# Fitting an antibody to the helical face of an HPt domain

A histidine stands out on one helix of the target, an HPt domain-containing protein from Thalassotalea. On one side of it lies a polar patch of glutamines and other histidines, and on the other a largely hydrophobic surface. The binder is an antibody Fv that spans both. All structures here are predicted, and every change in binding is a computer model's assessment of them, with nothing measured.

Target sequence: MEHLNTQIISEYTKALGKDVFLQTIDLYEQQAATYFTHLAEAVAKADYHAWQQHCHIMKSAAGNVGLNSLHQLLGSVEYSKDDFSQLNNELLKMRELHQLSLVELKKWLA

Starting antibody: VH: EVQLVESGGGLVQPGGSLRLSCAASGFNILIFDMHWVRQSPGKGLEWVARIGRFPIDTRYADSVKGRFTISADTSKNTAYLQMNSLRAEDTAIYYCSRALFFGIGLPEYWGQGTLVTVSS VL: DIQMTQSPILLSASVGDRVTITCRASQDIDGDVAWYQQRTNGSPRLLIYSDRFLVSGVPSRFSGSRSGTDFTLTISSLQPEDIADYYCQQSKSDPLTFGAGTKVEIK

This is the structural model for those sequences.
Amino acid sequence: MEHLNTQIISEYTKALGKDVFLQTIDLYEQQAATYFTHLAEAVAKADYHAWQQHCHIMKSAAGNVGLNSLHQLLGSVEYSKDDFSQLNNELLKMRELHQLSLVELKKWLA
Amino acid sequence: EVQLVESGGGLVQPGGSLRLSCAASGFNILIFDMHWVRQSPGKGLEWVARIGRFPIDTRYADSVKGRFTISADTSKNTAYLQMNSLRAEDTAIYYCSRALFFGIGLPEYWGQGTLVTVSS
Amino acid sequence: DIQMTQSPILLSASVGDRVTITCRASQDIDGDVAWYQQRTNGSPRLLIYSDRFLVSGVPSRFSGSRSGTDFTLTISSLQPEDIADYYCQQSKSDPLTFGAGTKVEIK
Repeated sequence: MEHLNTQIISEYTKALGKDVFLQTIDLYEQQAATYFTHLAEAVAKADYHAWQQHCHIMKSAAGNVGLNSLHQLLGSVEYSKDDFSQLNNELLKMRELHQLSLVELKKWLA
Repeated sequence: EVQLVESGGGLVQPGGSLRLSCAASGFNILIFDMHWVRQSPGKGLEWVARIGRFPIDTRYADSVKGRFTISADTSKNTAYLQMNSLRAEDTAIYYCSRALFFGIGLPEYWGQGTLVTVSS
Repeated sequence: DIQMTQSPILLSASVGDRVTITCRASQDIDGDVAWYQQRTNGSPRLLIYSDRFLVSGVPSRFSGSRSGTDFTLTISSLQPEDIADYYCQQSKSDPLTFGAGTKVEIK
């Protein structure tokens, strides 16, 4: 899968079961909505500290559940000093990649 | 709300065994890294063991490796620390802890602790 | 093992004072430092992770910073409820290790 770390996902599901992993993904989706809200607020306020904080925690969360492309994107912009119009463009890419990655993940688990 | 309740501490002679329990509520124990950390006047705070989810592993401090075993029972939503071959230096308050959710696997929520005393 | 050397051991300050606690790592650990508060007869409570980020619900008067292997916890305006012991902790490598603690009291 293009956007997934399938080795991590397979190791998790073999060890603890698919149902436990799906519960983990449900919780990840709930948290991600909060992360995106905070990233949007950081852009609106031109707040690099808040941007870095929420990229940092979301990057770790995405990596833990095997969303490899999103993990990499968050890491690439966490410490960026680009202006916030450019960071807003990166946020839009994150939202798109998040949705594509979750579709791919749910197909992988099906 | 997240709660962790440790139990099973007590007085035991050197060489003895105890099993500590950590009853969890407000979350599914299978989703989070769980830790045992102990606290004593001589050594302060000392990490003891982890049963991990990110990645899936078990880890032990060198001072307890081979003597202690961390485990979890999903049907009871409870983590355990089996302590064998206890020594006087194992005397401490033992805390269980749930890690920070998604991201850094650091002890975030701590129980109130259970006292283990190893003495002749 | 990575040693975390914490200072001061005891800190007396007045309500409203700016309080600073320092922790030095024995080697480079990047920003992999957490700070904990423990009130008398209480359990440790995580305040800060990754050297500077506040856990949800922690008052904004708490902040963390890093200069190389030196890490600092700051309370910008000490409150009576901040009377506690404070510990740093590194998470760069197992075993997780803690500083010896700083007792903060009101004079």

Numbering is sequential along each chain and follows no antibody scheme. The central histidine is target His56, which starts out against light-chain Ser50 and Phe53. The heavy-chain loops cover the hydrophobic side, including target Tyr12, Leu16, Val20, Leu27 and Ala61. Each mutant is made from and compared with the current lead, the best design so far.

## CDR-H3 and the central helix

The first mutant combines heavy-chain F102A and I104H, and the modelled interaction gets stronger. Where Phe102 rested on target Ala61 alone, alanine fits against Ile57, Ser60 and Ala61. His104 grazes target His56 and Ser60, whereas the isoleucine had no stable partner. Heavy-chain Phe54 also gains target Thr24, and Phe101 gains target Tyr28. Less bulk may let the loop settle closer, though neither mutation is tested alone. Both are carried forward in the current lead.

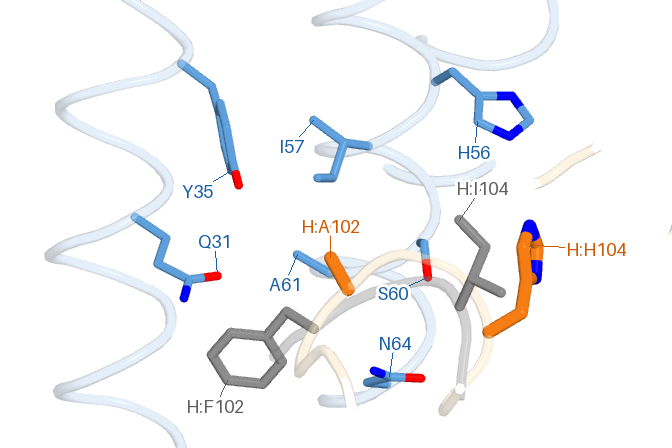
Heavy-chain F102A and I104H near target His56, Ile57, Ser60 and Ala61, with old side chains in gray, new ones in orange and target residues in blue. The close-ups each come from a single predicted structure, whose polar contacts are dashed; the text follows the consensus of the predictions, so the two can differ.

## CDR-L2 and the heavy-chain loops

Heavy-chain R53V and F54G in CDR-H2, together with light-chain F53L in CDR-L2, are strongly disfavored by the calculation. In the lead, heavy-chain Arg53 lies on target Leu16 and Phe54 bridges target Tyr12, Thr24 and Asn64, while light-chain Phe53 covers target Gln52, Gln53 and His56. The mutant cannot be placed reliably, so the loss of aromatic surface is only a possible explanation.

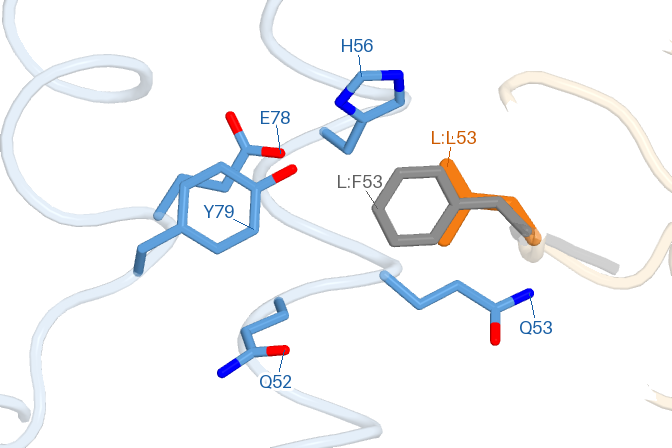
Light-chain F53L laid onto the earlier design's pose, beside target Gln52, Gln53 and His56.

With heavy-chain G103N and light-chain S50G and F53L, the modelled interaction gets much weaker. The Gly103 backbone forms a hydrogen bond to target Ser60, but asparagine there holds no lasting contact. Light-chain Gly50 lacks the hydroxyl that serine offered target His56, and Leu53 moves to target Gln53, His54 and Ile57. Both chains appear to loosen their hold on the central helix.

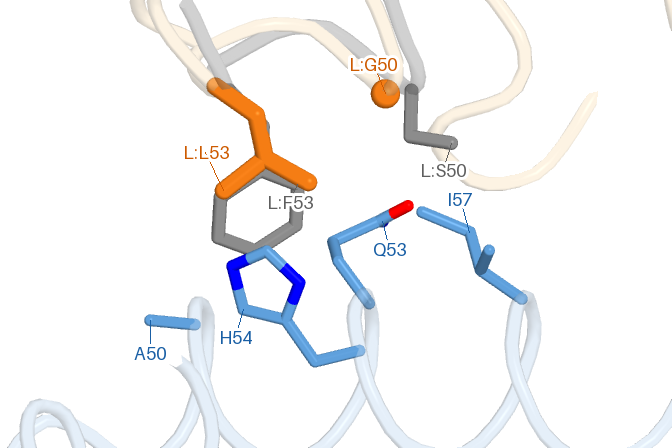
Light-chain F53L and S50G near target Gln53, His54 and Ile57, with the old binder laid onto the new pose.

The next mutant carries heavy-chain L30D and I56L plus Y49K in the light-chain framework, and is computed to be highly unfavorable. Leu30 packs against target Val20, which aspartate only skims. Heavy-chain Leu56 keeps target Tyr12 but gives up Ala15 and Leu16, and Lys49 loses the tyrosine's contacts with target His56 and Ile57. The antibody shifts as well. Charged groups are probably poor substitutes where side chains lie against valine and isoleucine.

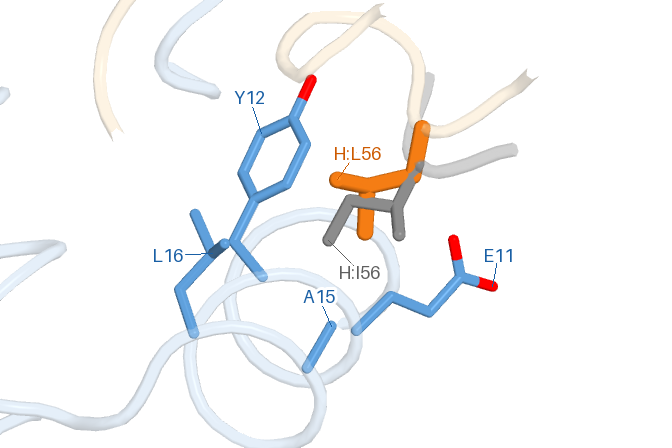
Heavy-chain I56L beside target Glu11, Tyr12, Ala15 and Leu16.

Pairing heavy-chain I31F in CDR-H1 with light-chain L54V makes the modelled interaction far weaker. The phenylalanine adds target Val20 and Leu27 to the isoleucine's Gln23 and Thr24. However, heavy-chain Asn28 loses its hydrogen bond to target Gln23, and Phe101 leaves target Thr24 and Ala61. The backbone bond from light-chain position 54 to target Gln53 also disappears. A larger residue may gain contacts at its neighbors' expense.

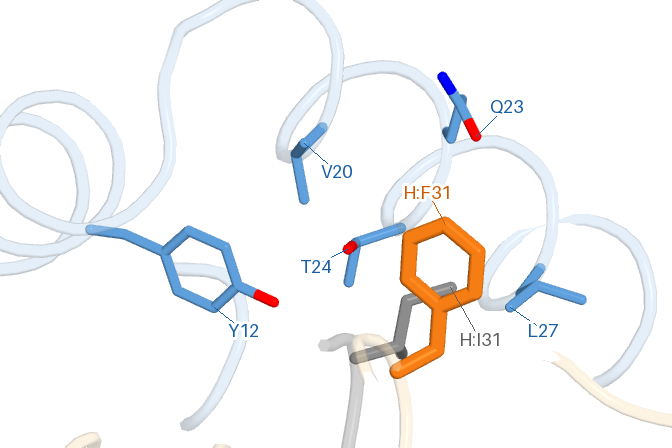
Heavy-chain I31F among target Val20, Gln23, Thr24 and Leu27.

Heavy-chain L30A with light-chain F53L and V55Q is computed to be about neutral. Ala30 still reaches target Val20, light-chain Leu53 sits on target Gln53 and His54, and position 55 has no regular partner before or after. Target His56 trades its hydrogen bond with light-chain Ser50 for one with light-chain Asp32. Gains and losses seem to cancel, and the current lead stays as it is.

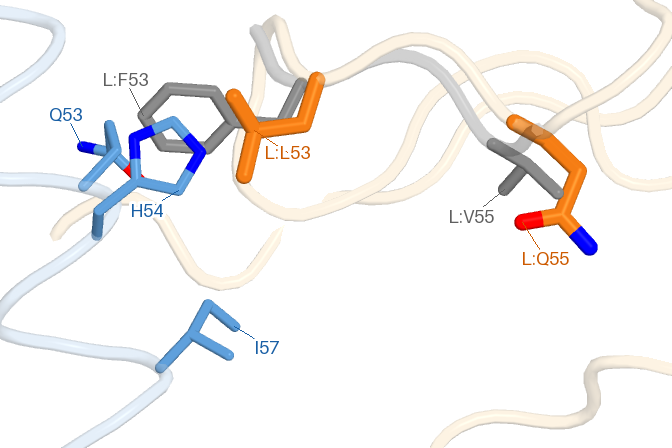
Light-chain F53L and V55Q with target Gln53, His54 and Ile57, the old binder overlaid on the new pose.

Heavy-chain F101K and A102L combined with light-chain F53H are heavily disfavored by the calculation. In the lead, Phe101 nestles among target Thr24, Leu27, Tyr28 and Ala61, with its backbone bonded to Asn64. Lysine would bring a charge into that largely nonpolar hollow, and leucine would restore bulk next door. No dependable pose emerges to confirm either explanation.

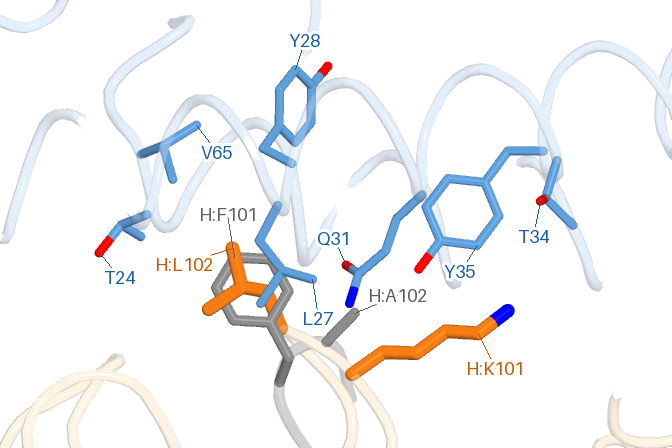
Heavy-chain F101K and A102L near target Thr24, Leu27, Tyr28 and Tyr35.

## Around target Ile57 and Ser60

Light-chain Y49N and F53S together weaken the modelled interaction. The two rings cover target Gln52, Gln53, His56 and Ile57, whereas their small polar replacements merely brush Gln53 and Ile57. Light-chain Ser50 also lets go of target His56. The shorter side chains probably cannot reach across this stretch of helix.

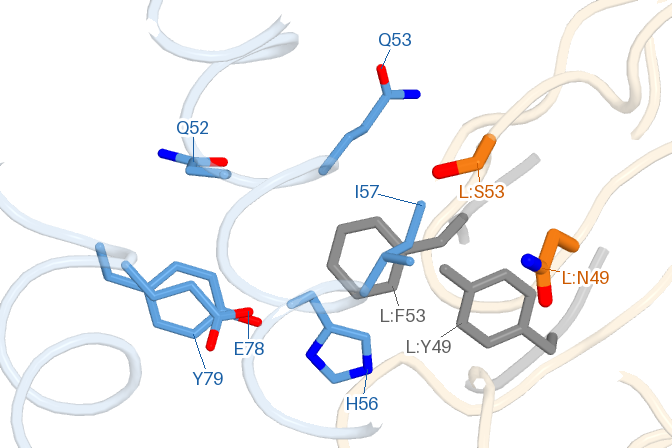
Light-chain Y49N and F53S beside target Gln52, Gln53, His56 and Ile57.

A mutant with heavy-chain F54G and G103N and light-chain F53L is computed to be very unfavorable. Glycine keeps none of the phenylalanine's contacts, Asn103 lacks the backbone bond to target Ser60, and Leu53 rests only on target His54. New hydrogen bonds from light-chain Ser50 and Asp51 to target Gln53 apparently fall short of compensating.

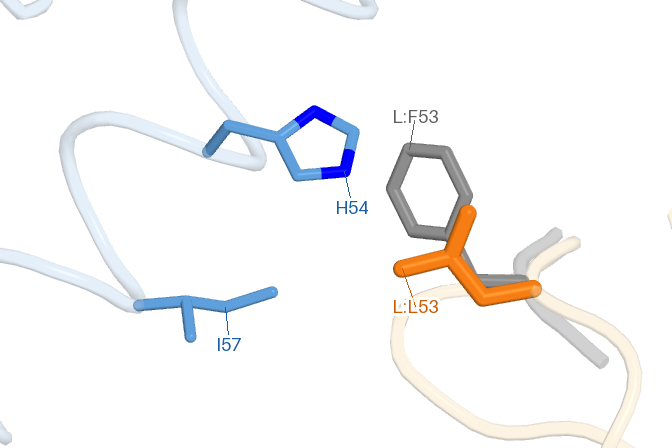
Light-chain F53L near target His54 and Ile57, with the old binder placed on the new pose.

With heavy-chain L30K and G103R, the modelled interaction gets weaker. Lys30 stays on target Val20 and adds a hydrogen bond to Gln23. Arg103 bonds to target His56, but the glycine's backbone bond to target Ser60 is gone, and heavy-chain Ala102 leaves that serine too. Bonds made by long, flexible side chains may be worth less than a closely seated loop.

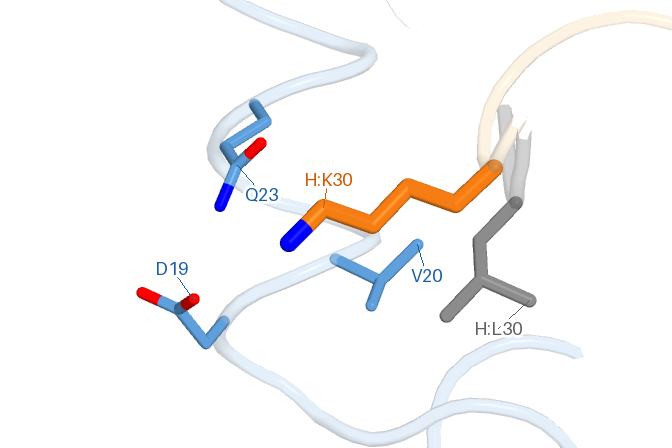
Heavy-chain L30K beside target Asp19, Val20 and Gln23.

Heavy-chain A102V with light-chain F53L and L54P is disfavored by the calculation. Valine retains only target Ala61, and neighboring heavy-chain Phe101 loses both that alanine and its bond to target Asn64. Light-chain Leu53 moves to target His54 and Ile57, and Pro54 lacks the backbone bond to target Gln53. Even modest bulk at position 102 may lift CDR-H3, though the proline could equally be responsible for the result.

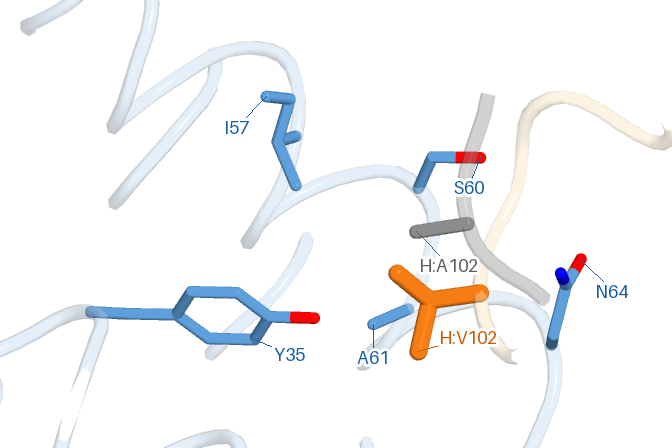
Heavy-chain A102V near target Ile57, Ser60, Ala61 and Asn64.

Combining heavy-chain F54G and A102L with light-chain F53L leaves the modelled interaction much weaker. Gly54 only grazes target Leu16. Leu102 reaches target Tyr28 and Val65 instead of Ile57 and Ser60, and the antibody shifts, with heavy-chain Phe32 coming off target Leu27 and Phe101 off target Ala61. The leucine seems to compete for space with its neighbors.

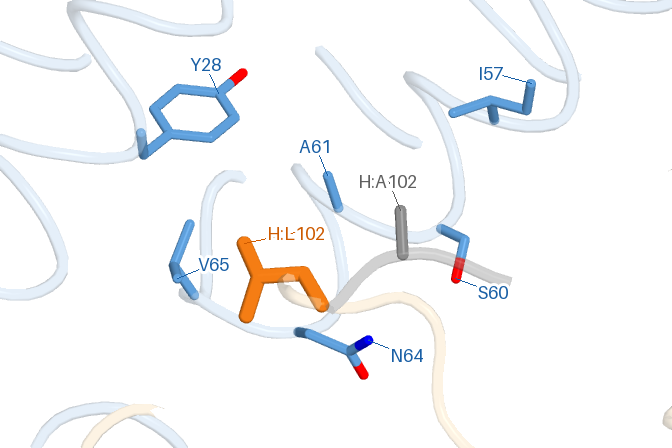
Heavy-chain A102L among target Tyr28, Ala61 and Val65.

Heavy-chain F32W plus light-chain Y49H is computed to be strongly unfavorable. Tryptophan meets target Leu27 just as phenylalanine does, while adjacent heavy-chain Ile31 loses target Thr24. His49 gives up target His56 and hardly reaches Ile57. These modest contact changes do not fully explain so large a drop.

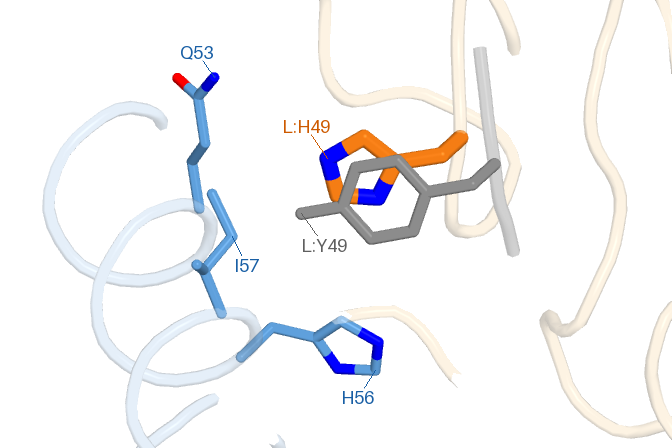
Light-chain Y49H beside target Gln53, His56 and Ile57.

## CDR-H2 and the polar patch

With heavy-chain F54Y and light-chain G31I and F53L, the modelled interaction gets stronger. Tyr54 preserves the ring's packing on target Tyr12, Thr24 and Asn64 and adds a hydrogen bond to Thr24. Light-chain Ile31 covers target Gln53 and His56, where glycine had no stable contact, while Leu53 keeps only target Gln53. The leucine also appears in neutral and unfavorable mutants, so the other two mutations are likelier sources of the gain. All three join the current lead.

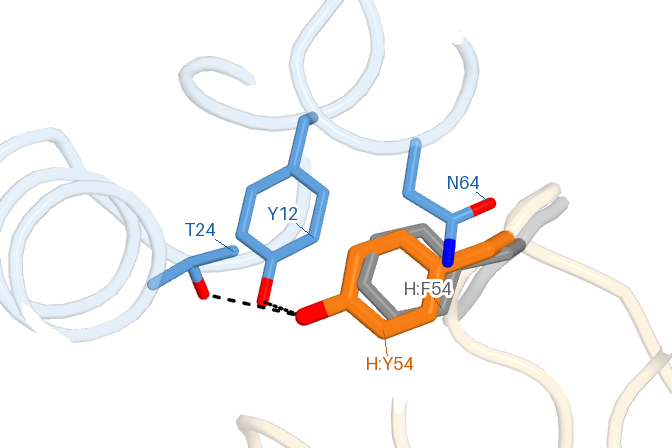
Heavy-chain F54Y with target Tyr12, Thr24 and Asn64.

Heavy-chain I31F with light-chain D30Q and R52K is sharply disfavored by the calculation. In the lead, light-chain Asp30 bonds to target Tyr79, though it lies near the like charge of Glu78, and Arg52 rests on target His49 and Gln53. Heavy-chain Ile31 makes only glancing contacts, yet a ring there again accompanies a large loss. Without a trustworthy pose, the cause stays open.

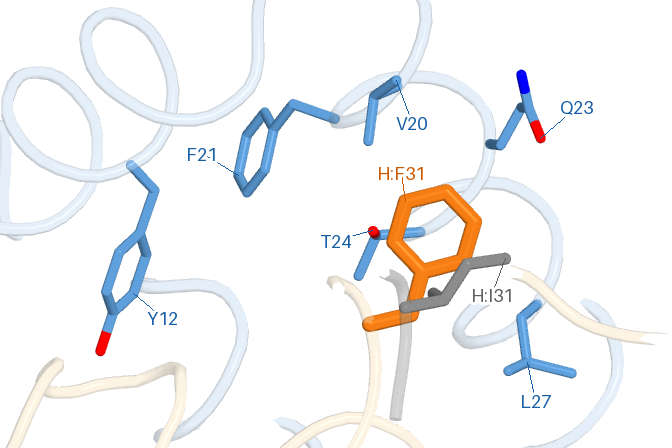
Heavy-chain I31F near target Tyr12, Gln23, Thr24 and Leu27.

Heavy-chain Y54W and I56P plus light-chain R52F are computed to be highly unfavorable. Tryptophan lacks the tyrosine's hydroxyl and may be too large for the space between target Tyr12, Thr24 and Asn64. Proline is unlikely to match the isoleucine's reach over target Tyr12, Ala15 and Leu16. Both ideas are tentative, since this complex cannot be modelled with confidence.

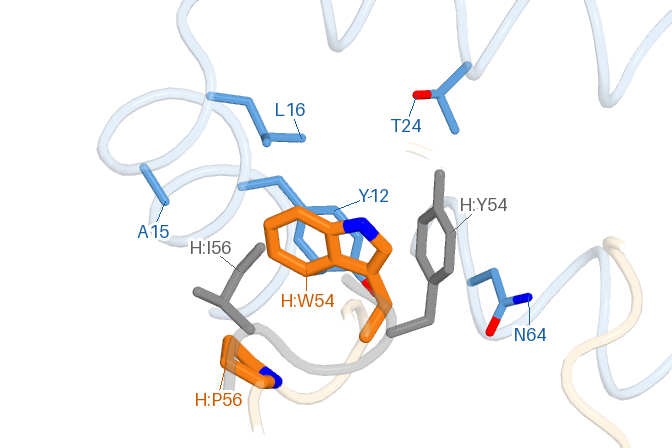
Heavy-chain Y54W and I56P near target Tyr12, Ala15, Leu16, Thr24 and Asn64.

Heavy-chain R53P with light-chain R52S and D94L is favored by the calculation. Pro53 settles on target Tyr12, which arginine only skims. Ser52 exchanges the arginine's packing on target His49 and Gln53 for a hydrogen bond to Gln53, and position 94 has no consistent contact either way. Heavy-chain His104 now lies against target His56 and bonds to its backbone. Shedding two long, charged side chains may permit a closer fit. All three mutations are kept.

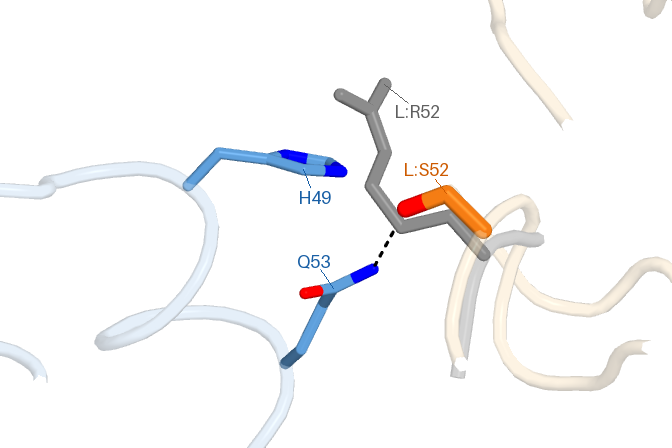
Light-chain R52S beside target His49 and Gln53.

## The whole interface

This last mutant is the best design overall, with a confidently predicted interface and a modelled interaction far stronger than at the start. It carries heavy-chain R53P, F54Y, F102A and I104H, and light-chain G31I, R52S, F53L and D94L.

Final antibody: VH: EVQLVESGGGLVQPGGSLRLSCAASGFNILIFDMHWVRQSPGKGLEWVARIGPYPIDTRYADSVKGRFTISADTSKNTAYLQMNSLRAEDTAIYYCSRALFAGHGLPEYWGQGTLVTVSS VL: DIQMTQSPILLSASVGDRVTITCRASQDIDIDVAWYQQRTNGSPRLLIYSDSLLVSGVPSRFSGSRSGTDFTLTISSLQPEDIADYYCQQSKSLPLTFGAGTKVEIK

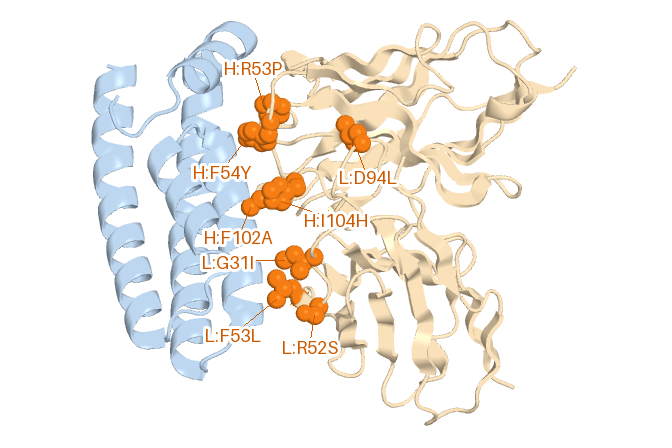
The final complex, with the target in pale blue, the binder in pale orange and side chains that differ from the start as orange spheres.

On the hydrophobic side, the predictions favor two heavy-chain rings: Phe101 among target Leu27, Tyr28 and Ala61, and Tyr54 against target Tyr12 with a hydrogen bond to Thr24. Nonpolar heavy-chain residues at 30, 31, 32, 53 and 56 surround them. Along the central helix, they favor a compact CDR-H3, with Ala102 and Gly103 followed by His104, which bonds to target His56 and Ser60.

On the polar side, they favor light-chain Ile31 over target Gln53 and His56, amid short hydrogen-bonding residues at light-chain 30, 32 and 50 to 52. Leucine is tolerated at light-chain 53.

The disfavored mutants add bulk at heavy-chain 31, 102 or 103, put charge at heavy-chain 30 or 101, place glycine or tryptophan at heavy-chain 54, or replace light-chain Tyr49 or Leu54. Because every mutant changes several residues, each of these preferences is an inference from combinations.